Scientist: The target is spore coat protein: MNEKDMVNDYLAGLNASLTSYANYIAQSDNEQLHQTLIQIRNQDEARQRNMYEYAKQKSYYKPAAPANPMIVQQLKSQLSAE

The starting antibody Fv, numbered sequentially along each chain, is: VH: DVQLQESGPSLVKPSQTLSLTCSVTGDSITSDRWSWIRKFPGNRLEYMGFVNTDGSTTYNPSLKSRISITRDTSKNQYYLDLNSVTTEDTATYYCANVFGEYWGQGTLVTVSA VL: DIVLTQSPATLSVTPGNSVSLSCRASQSVADALHWYQQKSHESPRLLIKYVMFRESGIPSRFSGSGSGTDFTLSINSVETEDFGMYFCQQSYTNPKTFGGGTKLEIK

Modelled complex:
């Protein structure tokens, strides 16, 4: 009954689906299957994005733990050295 | 509890600006996104636009040259200005939060000479 | 603009019977489809958000289903307080749009 839990369960299902399709797409060789998997993945991405934005605005979705600011700055420096 | 109430004139002449106020109680106007929605005779609903928590706005393109939505955080109010109205702007105007959880009672605005 | 087509326009029902209301989108709206009820002289009331999540305080006789372009609001065992207008609304693209409505009335 808690909306937060229902939304997060739905998002978890979508996230798992997207991960699975990424693997299936990478391993597919049949062209028709490959394109079908891409289309299904794109539909689930749209669903995930809309629900994620809702969850974010309601403060339901718990983002990944904040990274240590020193580590973040170190990574940014490494990426910008180019 | 969050409550919204529209206020403003019930009659506006063509070519004038329709100006409405939504008064919000029970929550800070900066903690949500707030919209204006109107219902025409014949039960057609139109989403006019909204103001985001950061004060930026998103407008229905059919209205974008005529519509302005603003807010006053010190009064906990937000506003609709619709310029150059015609009789086709006659409708019941609602304020609501964007997710549609809270609505005002609606105010009928008639545009007539 | 995404057009939402609701059918039927009017639905007459005896209390205690069940009904289904249809909303069809002119293009995919993913799951960003919501249902509102509006009774005479009242403001719209959010019933169902994101296809299937009932708003707090909405009786369990209301349920939603569908995905993409075809959506359904179901009301099991209609009660006298359920009569009024029902609108679907999409929030997938700007402008957000409403359907034309279905009037649920007593038979």
């Amino acid at each position: 009954m808690n909306e937060k839990d229902m939304v997060n369960d739905y998002l978890a299902g979508l996230n798992a689906s997207l991960t699975s399709y990424a693997n299936y797409i990478a391993q597919s060789d049949n062209e028709q299957l490959h394109q079908t998997l891409i289309q299904i993945r794109n539909q689930d991405e749209a669903r995930q994005r809309n629900m994620y934005e809702y969850a974010k605005q309601k403060s339901y979705y718990k983002p990944a733990a904040p990274a240590n600011p020193m580590i973040v700055q170190q990574l940014k420096s490494q990426l910008s050295a180019e | 509890d969050v409550q919204l109430q529209e206020s403003g004139p019930s009659l506006v002449k063509p070519s004038q600006t329709l100006s409405l106020t939504c008064s919000v109680t029970g929550d800070s106007i900066t903690s949500d996104r707030w919209s204006w929605i109107r219902k025409f005779p014949g039960n057609r609903l139109e989403y006019m636009g909204f103001v985001n928590t950061d004060g930026s706005t998103t407008y229905n393109p059919s209205l974008k040259s005529r519509i302005s939505i603003t807010r006053d955080t010190s009064k906990n109010q937000y506003y609709l200005d619709l310029n150059s109205v015609t009789t086709e702007d006659t409708a019941t105007y609602y304020c609501a939060n964007v997710f549609g959880e809270y609505w005002g009672q609606g105010t009928l605005v008639t545009v007539s000479a | 603009d995404i057009v939402l087509t609701q059918s039927p326009a009017t639905l007459s029902v005896t209390p205690g019977n069940s009904v289904s209301l249809s909303c069809r989108a002119s293009q995919s709206v993913a799951d960003a489809l919501h249902w509102y009820q509006q009774k005479s002289h009242e403001s719209p009331r959010l019933l169902i958000k994101y296809v299937m999540f009932r708003e707090s305080g909405i009786p369990s006789r209301f349920s939603g289903s569908g995905s993409g372009t075809d959506f359904t609001l179901s009301i099991n065992s209609v009660e006298t307080e359920d009569f009024g207008m029902y609108f679907c609304q999409q929030s997938y693209t700007n402008p957000k749009t409403f359907g034309g409505g279905t009037k649920l009335e007593i038979k």

Colleague: All structures and binding effects here are computed predictions, not experimental findings.

Scientist: Does VH R33K/F99L with VL Y50M/F53Y leave binding intact?

Colleague: No, predicted binding falls sharply. Originally, VH Arg33 hydrogen-bonds to target Gln57 and VH Phe99 lies against Tyr54, Gln57 and Lys58. VL Tyr50 and Phe53 together cover target Met6, Val7, Tyr10, Met51 and Tyr54. The variant has no reliable pose, and no single substitution can be blamed.

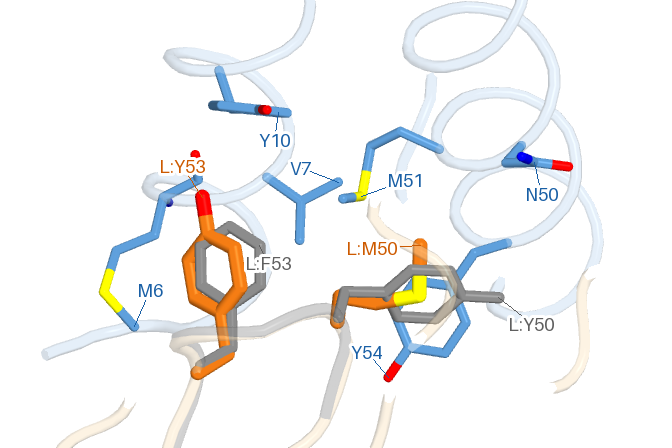
VL Y50M/F53Y overlaid on the earlier pose near Tyr10, Met51 and Tyr54, with old side chains gray, new ones orange and target residues blue. Here and below, any dashes link polar atoms that lie close in one sampled model; the discussion ignores those that don't recur across predictions.

Scientist: Does VL Y50S make this a weaker binder?

Colleague: Yes, it is predicted to be weaker. The pose is uncertain, but serine is probably too small to replace this CDR-L2 ring against target Met51 and Tyr54.

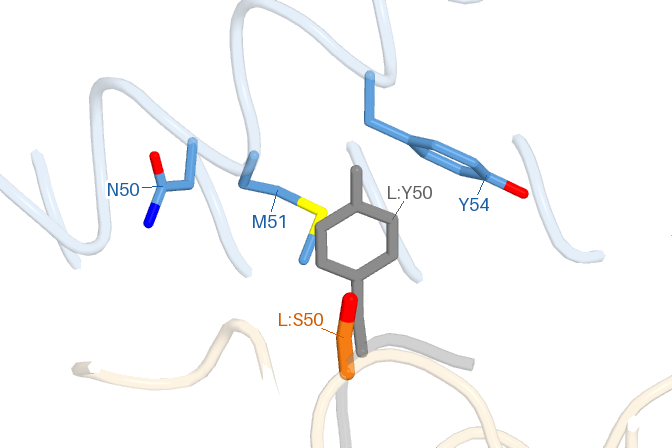
VL Y50S beside target Asn50, Met51 and Tyr54.

Scientist: Should I prioritize VH R33K/F99Y with VL D31G/K49H?

Colleague: No, expected binding falls, with no dependable pose. VL Asp31 and Lys49 form salt bridges with target Arg47 and Glu3, respectively. Glycine and mostly neutral histidine would likely forfeit both, though the VH substitutions could also contribute.

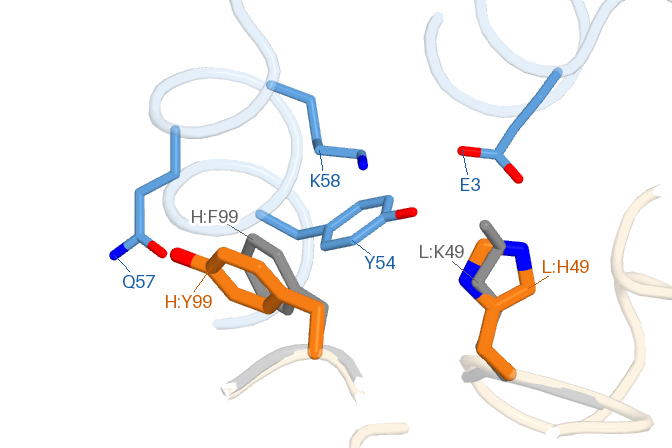
VH F99Y and VL K49H overlaid on the earlier pose near target Glu3, Tyr54 and Lys58.

Scientist: In which direction does VL Y50K push binding?

Colleague: Downward, in the prediction. No clear pose emerges, but a flexible, charged chain seems a poor substitute for a flat ring on target Met51 and Tyr54.

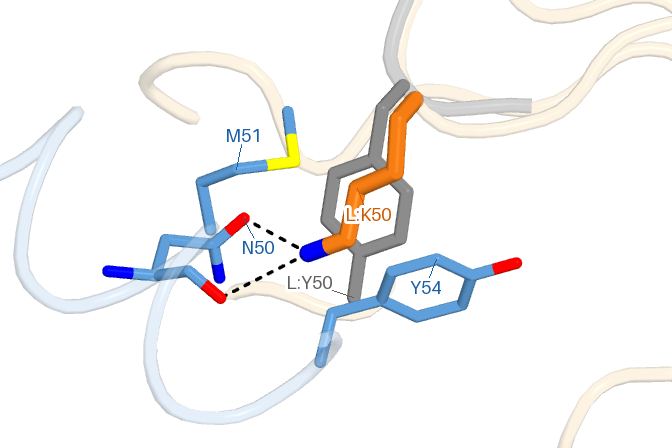
VL Y50K beside target Met51 and Tyr54.

Scientist: True or false: VH R33K/F99Y with VL D31N/Y50W costs some binding.

Colleague: False; predicted binding rises greatly, making this the running best. VL Asn31 gives up the Arg47 salt bridge, keeps the hydrogen bond to target Tyr10, and adds others to Asn50 and the Arg47 backbone. The larger VL Trp50 reaches target Asn50 as well as Met51 and Tyr54. VH Tyr99 keeps phenylalanine's partners, while VH Lys33 only grazes Gln57. VL Ala30 and Ser67 lose touch with Arg47, and VL Phe53 with Met51. All four substitutions carry forward, though this round cannot divide the credit.

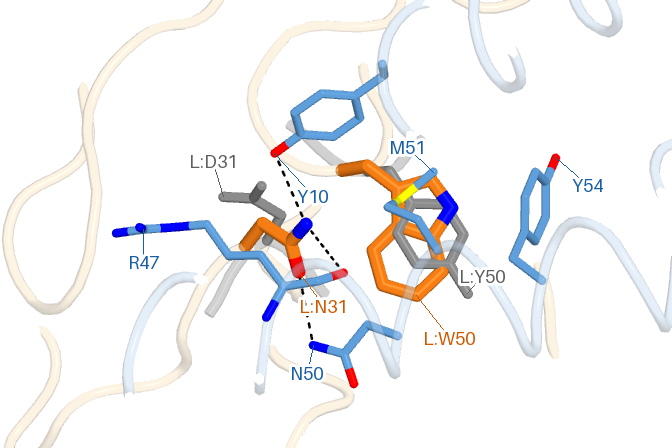
VL D31N/Y50W among target Tyr10, Arg47, Asn50, Met51 and Tyr54.

Scientist: True or false: VH N52D strengthens binding.

Colleague: False; computed binding is essentially unchanged. Neither residue at this CDR-H2 position makes lasting target contact, so the substitution isn't kept.

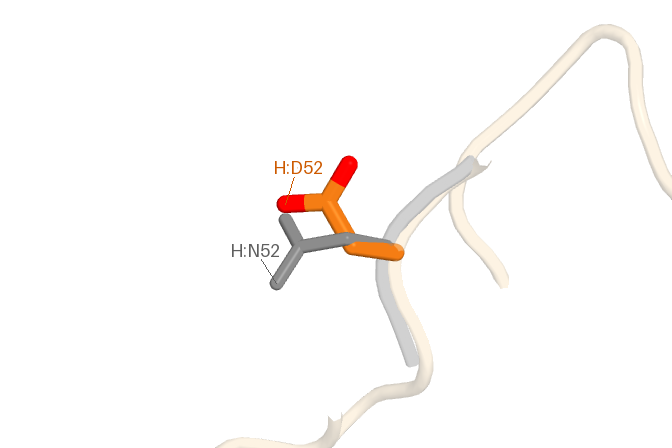
VH N52D, with no target residue close enough to draw.

Scientist: Does VH T53V/Y99N with VL F53V/Y92A leave binding intact?

Colleague: No, modelled binding is badly impaired. VH Asn99 only skims the patch tyrosine covered, VL Val53 loses phenylalanine's snug fit on target Met6, Val7 and Tyr10, and VL Ala92 no longer reaches Ala46 or Asn50. VH Val53 drops a faint Gln57 contact. Shrinking three rings together probably removes too much packing.

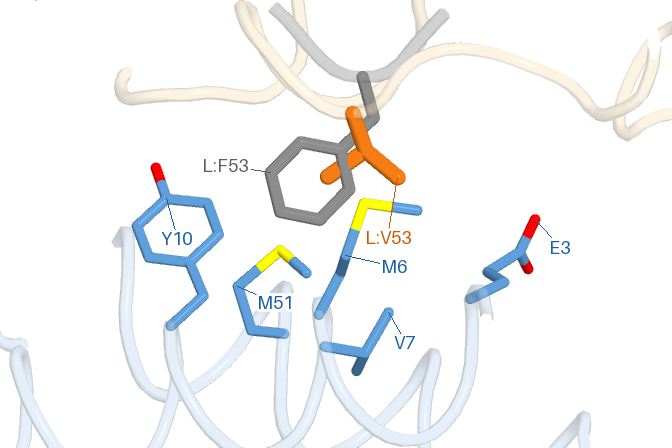
VL F53V near target Met6, Val7 and Tyr10.

Scientist: Would VL K49R make a weaker binder?

Colleague: Yes, weaker by prediction. At this framework position, arginine keeps lysine's salt bridge to target Glu3 and hydrogen bond to Tyr54, and adds packing against Glu3. The pose shifts, but the contacts don't explain the loss.

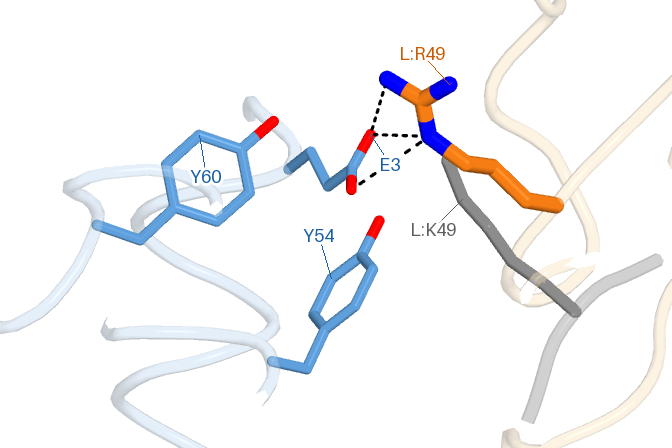
VL K49R beside target Glu3 and Tyr54.

Scientist: Should I prioritize VH Y99F with VL N31D/W50Y/P95S?

Colleague: No, predicted binding drops steeply. VL Asp31 regains the Arg47 salt bridge but loses the hydrogen bonds to target Asn50 and the Arg47 backbone. VL Tyr50 also lets go of Asn50. VH Phe99 keeps the same partners, and VL position 95 stays off the target. Some packing returns nearby, apparently too little to compensate.

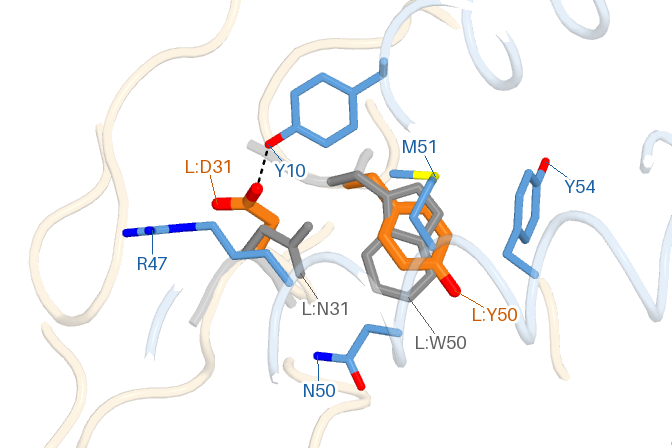
VL N31D/W50Y near target Tyr10, Arg47, Asn50 and Tyr54.

Scientist: Which way does VL N31D alone push binding?

Colleague: Far downward, with no trustworthy pose predicted. This isolates the CDR-L1 asparagine's value in the running best. Its amide can donate a hydrogen bond to a backbone carbonyl, which aspartate cannot, and that may matter more than pairing charges with target Arg47.

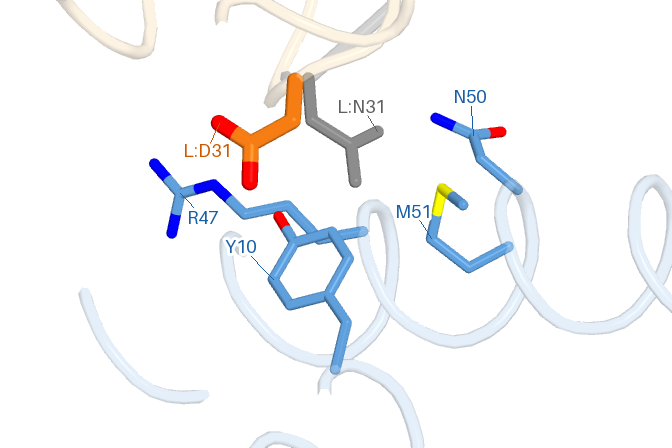
VL N31D overlaid on the earlier pose near target Tyr10, Arg47 and Asn50.

Scientist: True or false: VL K49D costs binding.

Colleague: True, the predicted loss is large. The pose is unresolved, but replacing the partner of target Glu3 with another acid would plausibly turn attraction into repulsion.

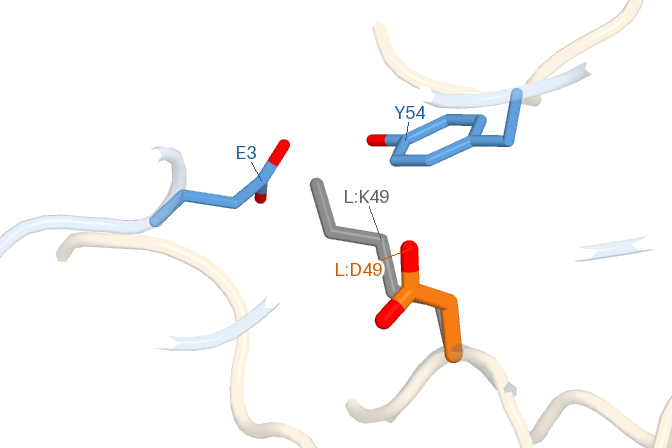
VL K49D overlaid on the earlier pose near target Glu3 and Tyr54.

Scientist: True or false: VH Y99A strengthens binding.

Colleague: False; modelled binding weakens. The CDR-H3 tyrosine rests on target Tyr54, Gln57 and Lys58, whereas alanine holds none of them, suggesting that the ring supplies useful packing.

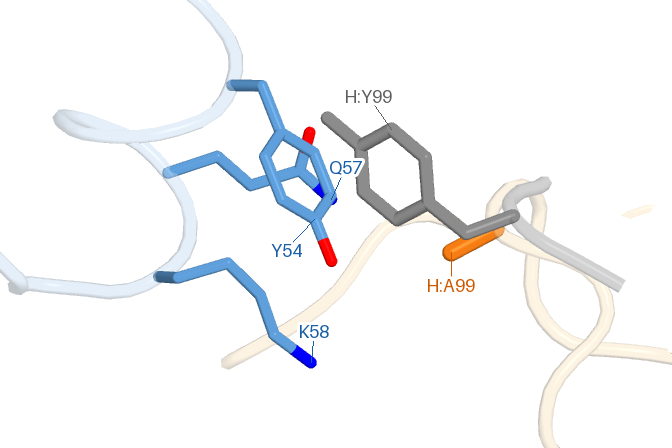
VH Y99A beside target Tyr54, Gln57 and Lys58.

Scientist: Does VH S31D/Y99K with VL A30V/F53L leave binding intact?

Colleague: No, it is predicted to suffer heavily, and no pose is convincing. Two packing rings go, and VH Lys99 could repel target Lys58. VH Ser31 and VL Ala30 lie by target Gln57 and Ala46, respectively, so their replacements might matter too.

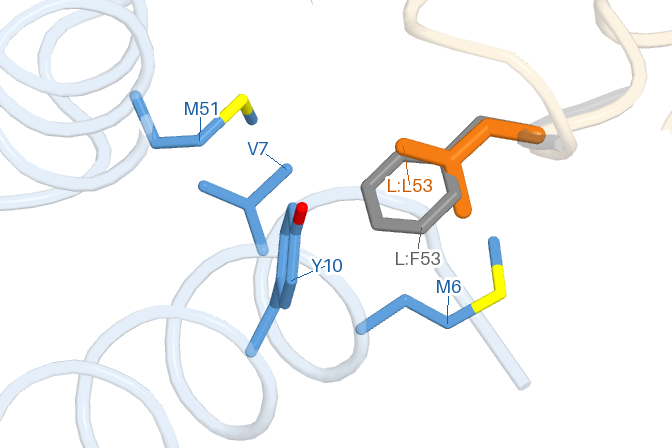
VL F53L overlaid on the earlier pose near target Met6, Val7 and Tyr10.

Scientist: Is VH D32N/Y99F with VL K49R/W50I a weaker binder?

Colleague: Yes, much weaker in the prediction, without a settled pose. VL K49R is already unfavorable alone, and isoleucine probably cannot span target Asn50, Met51 and Tyr54 like tryptophan. The VH substitutions, both near Gln57, can't be judged separately.

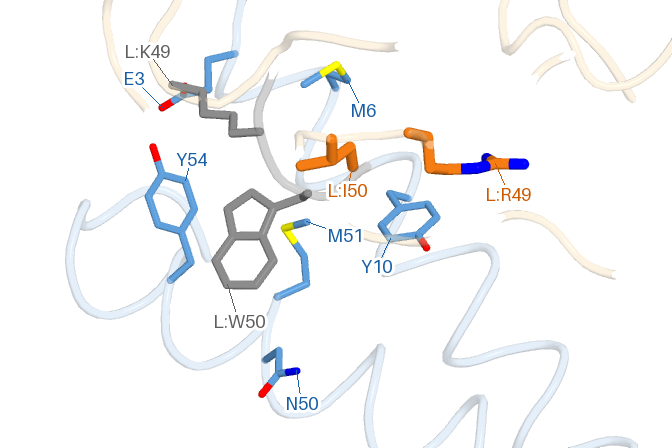
VL K49R/W50I near target Glu3, Asn50, Met51 and Tyr54.

Scientist: Should I prioritize VH V98I/Y99F with VL W50Y/M52K?

Colleague: No, expected binding declines. VH Ile98 stays off the target, VH Phe99 keeps its partners, and VL Lys52 lies against target Tyr10 as methionine does. Despite some added packing nearby, VL Tyr50 misses target Asn50, which is one possible cause.

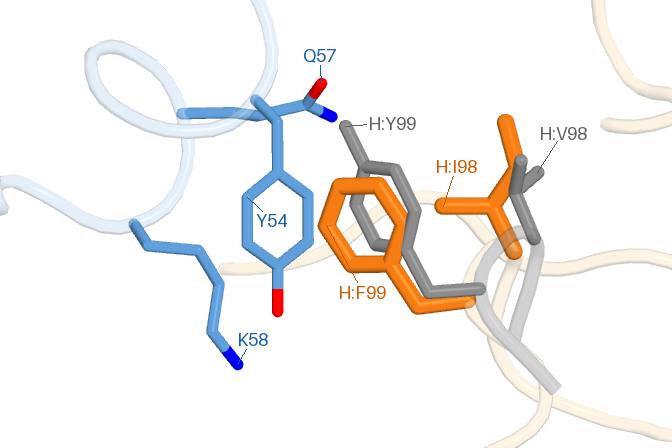
VH V98I/Y99F near target Tyr54, Gln57 and Lys58.

Scientist: In which direction does VL Y92Q push binding?

Colleague: Upward, by prediction, so it becomes the running best. The CDR-L3 tyrosine leans on target Ala46 and Asn50; glutamine instead hydrogen-bonds to Asn50. Pairing two amides seems to suit this spot better, even though VL Phe53 loses contact with target Val7.

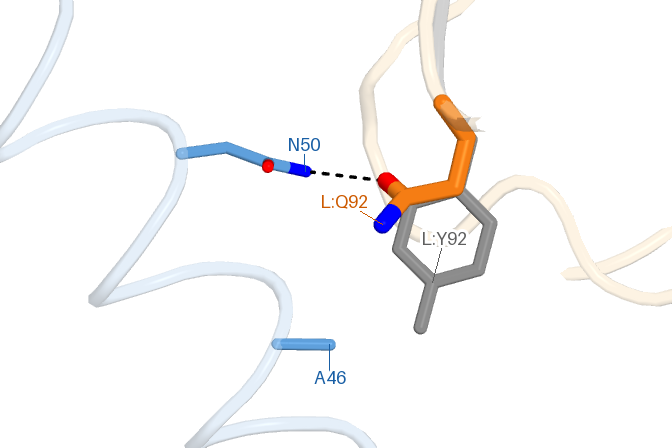
VL Y92Q beside target Ala46 and Asn50.

Scientist: True or false: VH T53H/Y99F/E101G with VL F53L costs binding.

Colleague: True, predicted binding falls a long way, and the pose is uncertain. Glycine removes the salt bridge from VH Glu101 to target Lys58, and leucine replaces the VL ring on Met6, Tyr10 and Met51. Either could matter, as could the two substitutions near target Gln57.

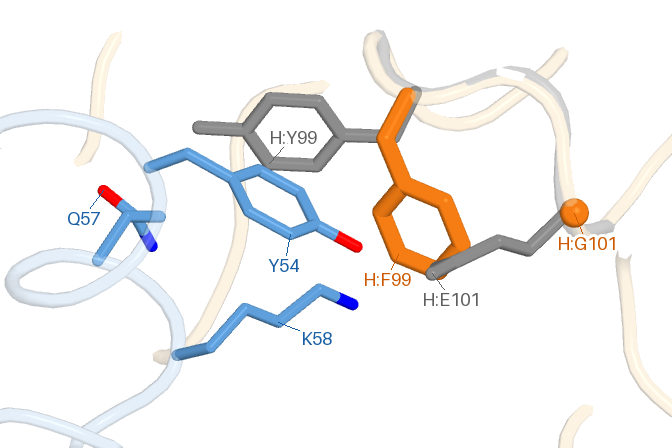
VH Y99F/E101G overlaid on the earlier pose near target Tyr54, Gln57 and Lys58.

Scientist: Which design is best overall?

Colleague: The one carrying VH R33K/F99Y and VL D31N/Y50W/Y92Q. It is predicted to bind far better than the start, with moderate confidence in its interface: VH: DVQLQESGPSLVKPSQTLSLTCSVTGDSITSDKWSWIRKFPGNRLEYMGFVNTDGSTTYNPSLKSRISITRDTSKNQYYLDLNSVTTEDTATYYCANVYGEYWGQGTLVTVSA VL: DIVLTQSPATLSVTPGNSVSLSCRASQSVANALHWYQQKSHESPRLLIKWVMFRESGIPSRFSGSGSGTDFTLSINSVETEDFGMYFCQQSQTNPKTFGGGTKLEIK

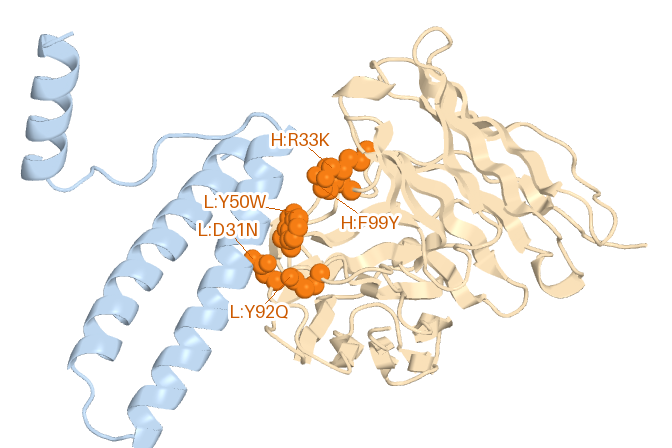
The final complex, with the target pale blue, the binder pale orange and side chains that differ from the start as orange spheres.

Scientist: What does this target want from a binder?

Colleague: The predictions favor aromatic rings against its helices: tryptophan at VL 50 over target Met51 and Tyr54, tyrosine at VH 99 along Tyr54, Gln57 and Lys58, and phenylalanine at VL 53 on Met6 and Tyr10. That last preference is less certain, since the position never changes alone.

Around target Asn50 they favor neutral amides, VL Asn31 and Gln92, with Asn31 also reaching Tyr10 and the Arg47 backbone. They favor VL Lys49 opposite target Glu3, even over arginine. VH Glu101 pairs with target Lys58, though its contribution is not isolated.

They argue against small or charged replacements for the rings at VL 50 and VH 99, an acid at VL 49, and restoring aspartate at VL 31, even with target Arg47 nearby.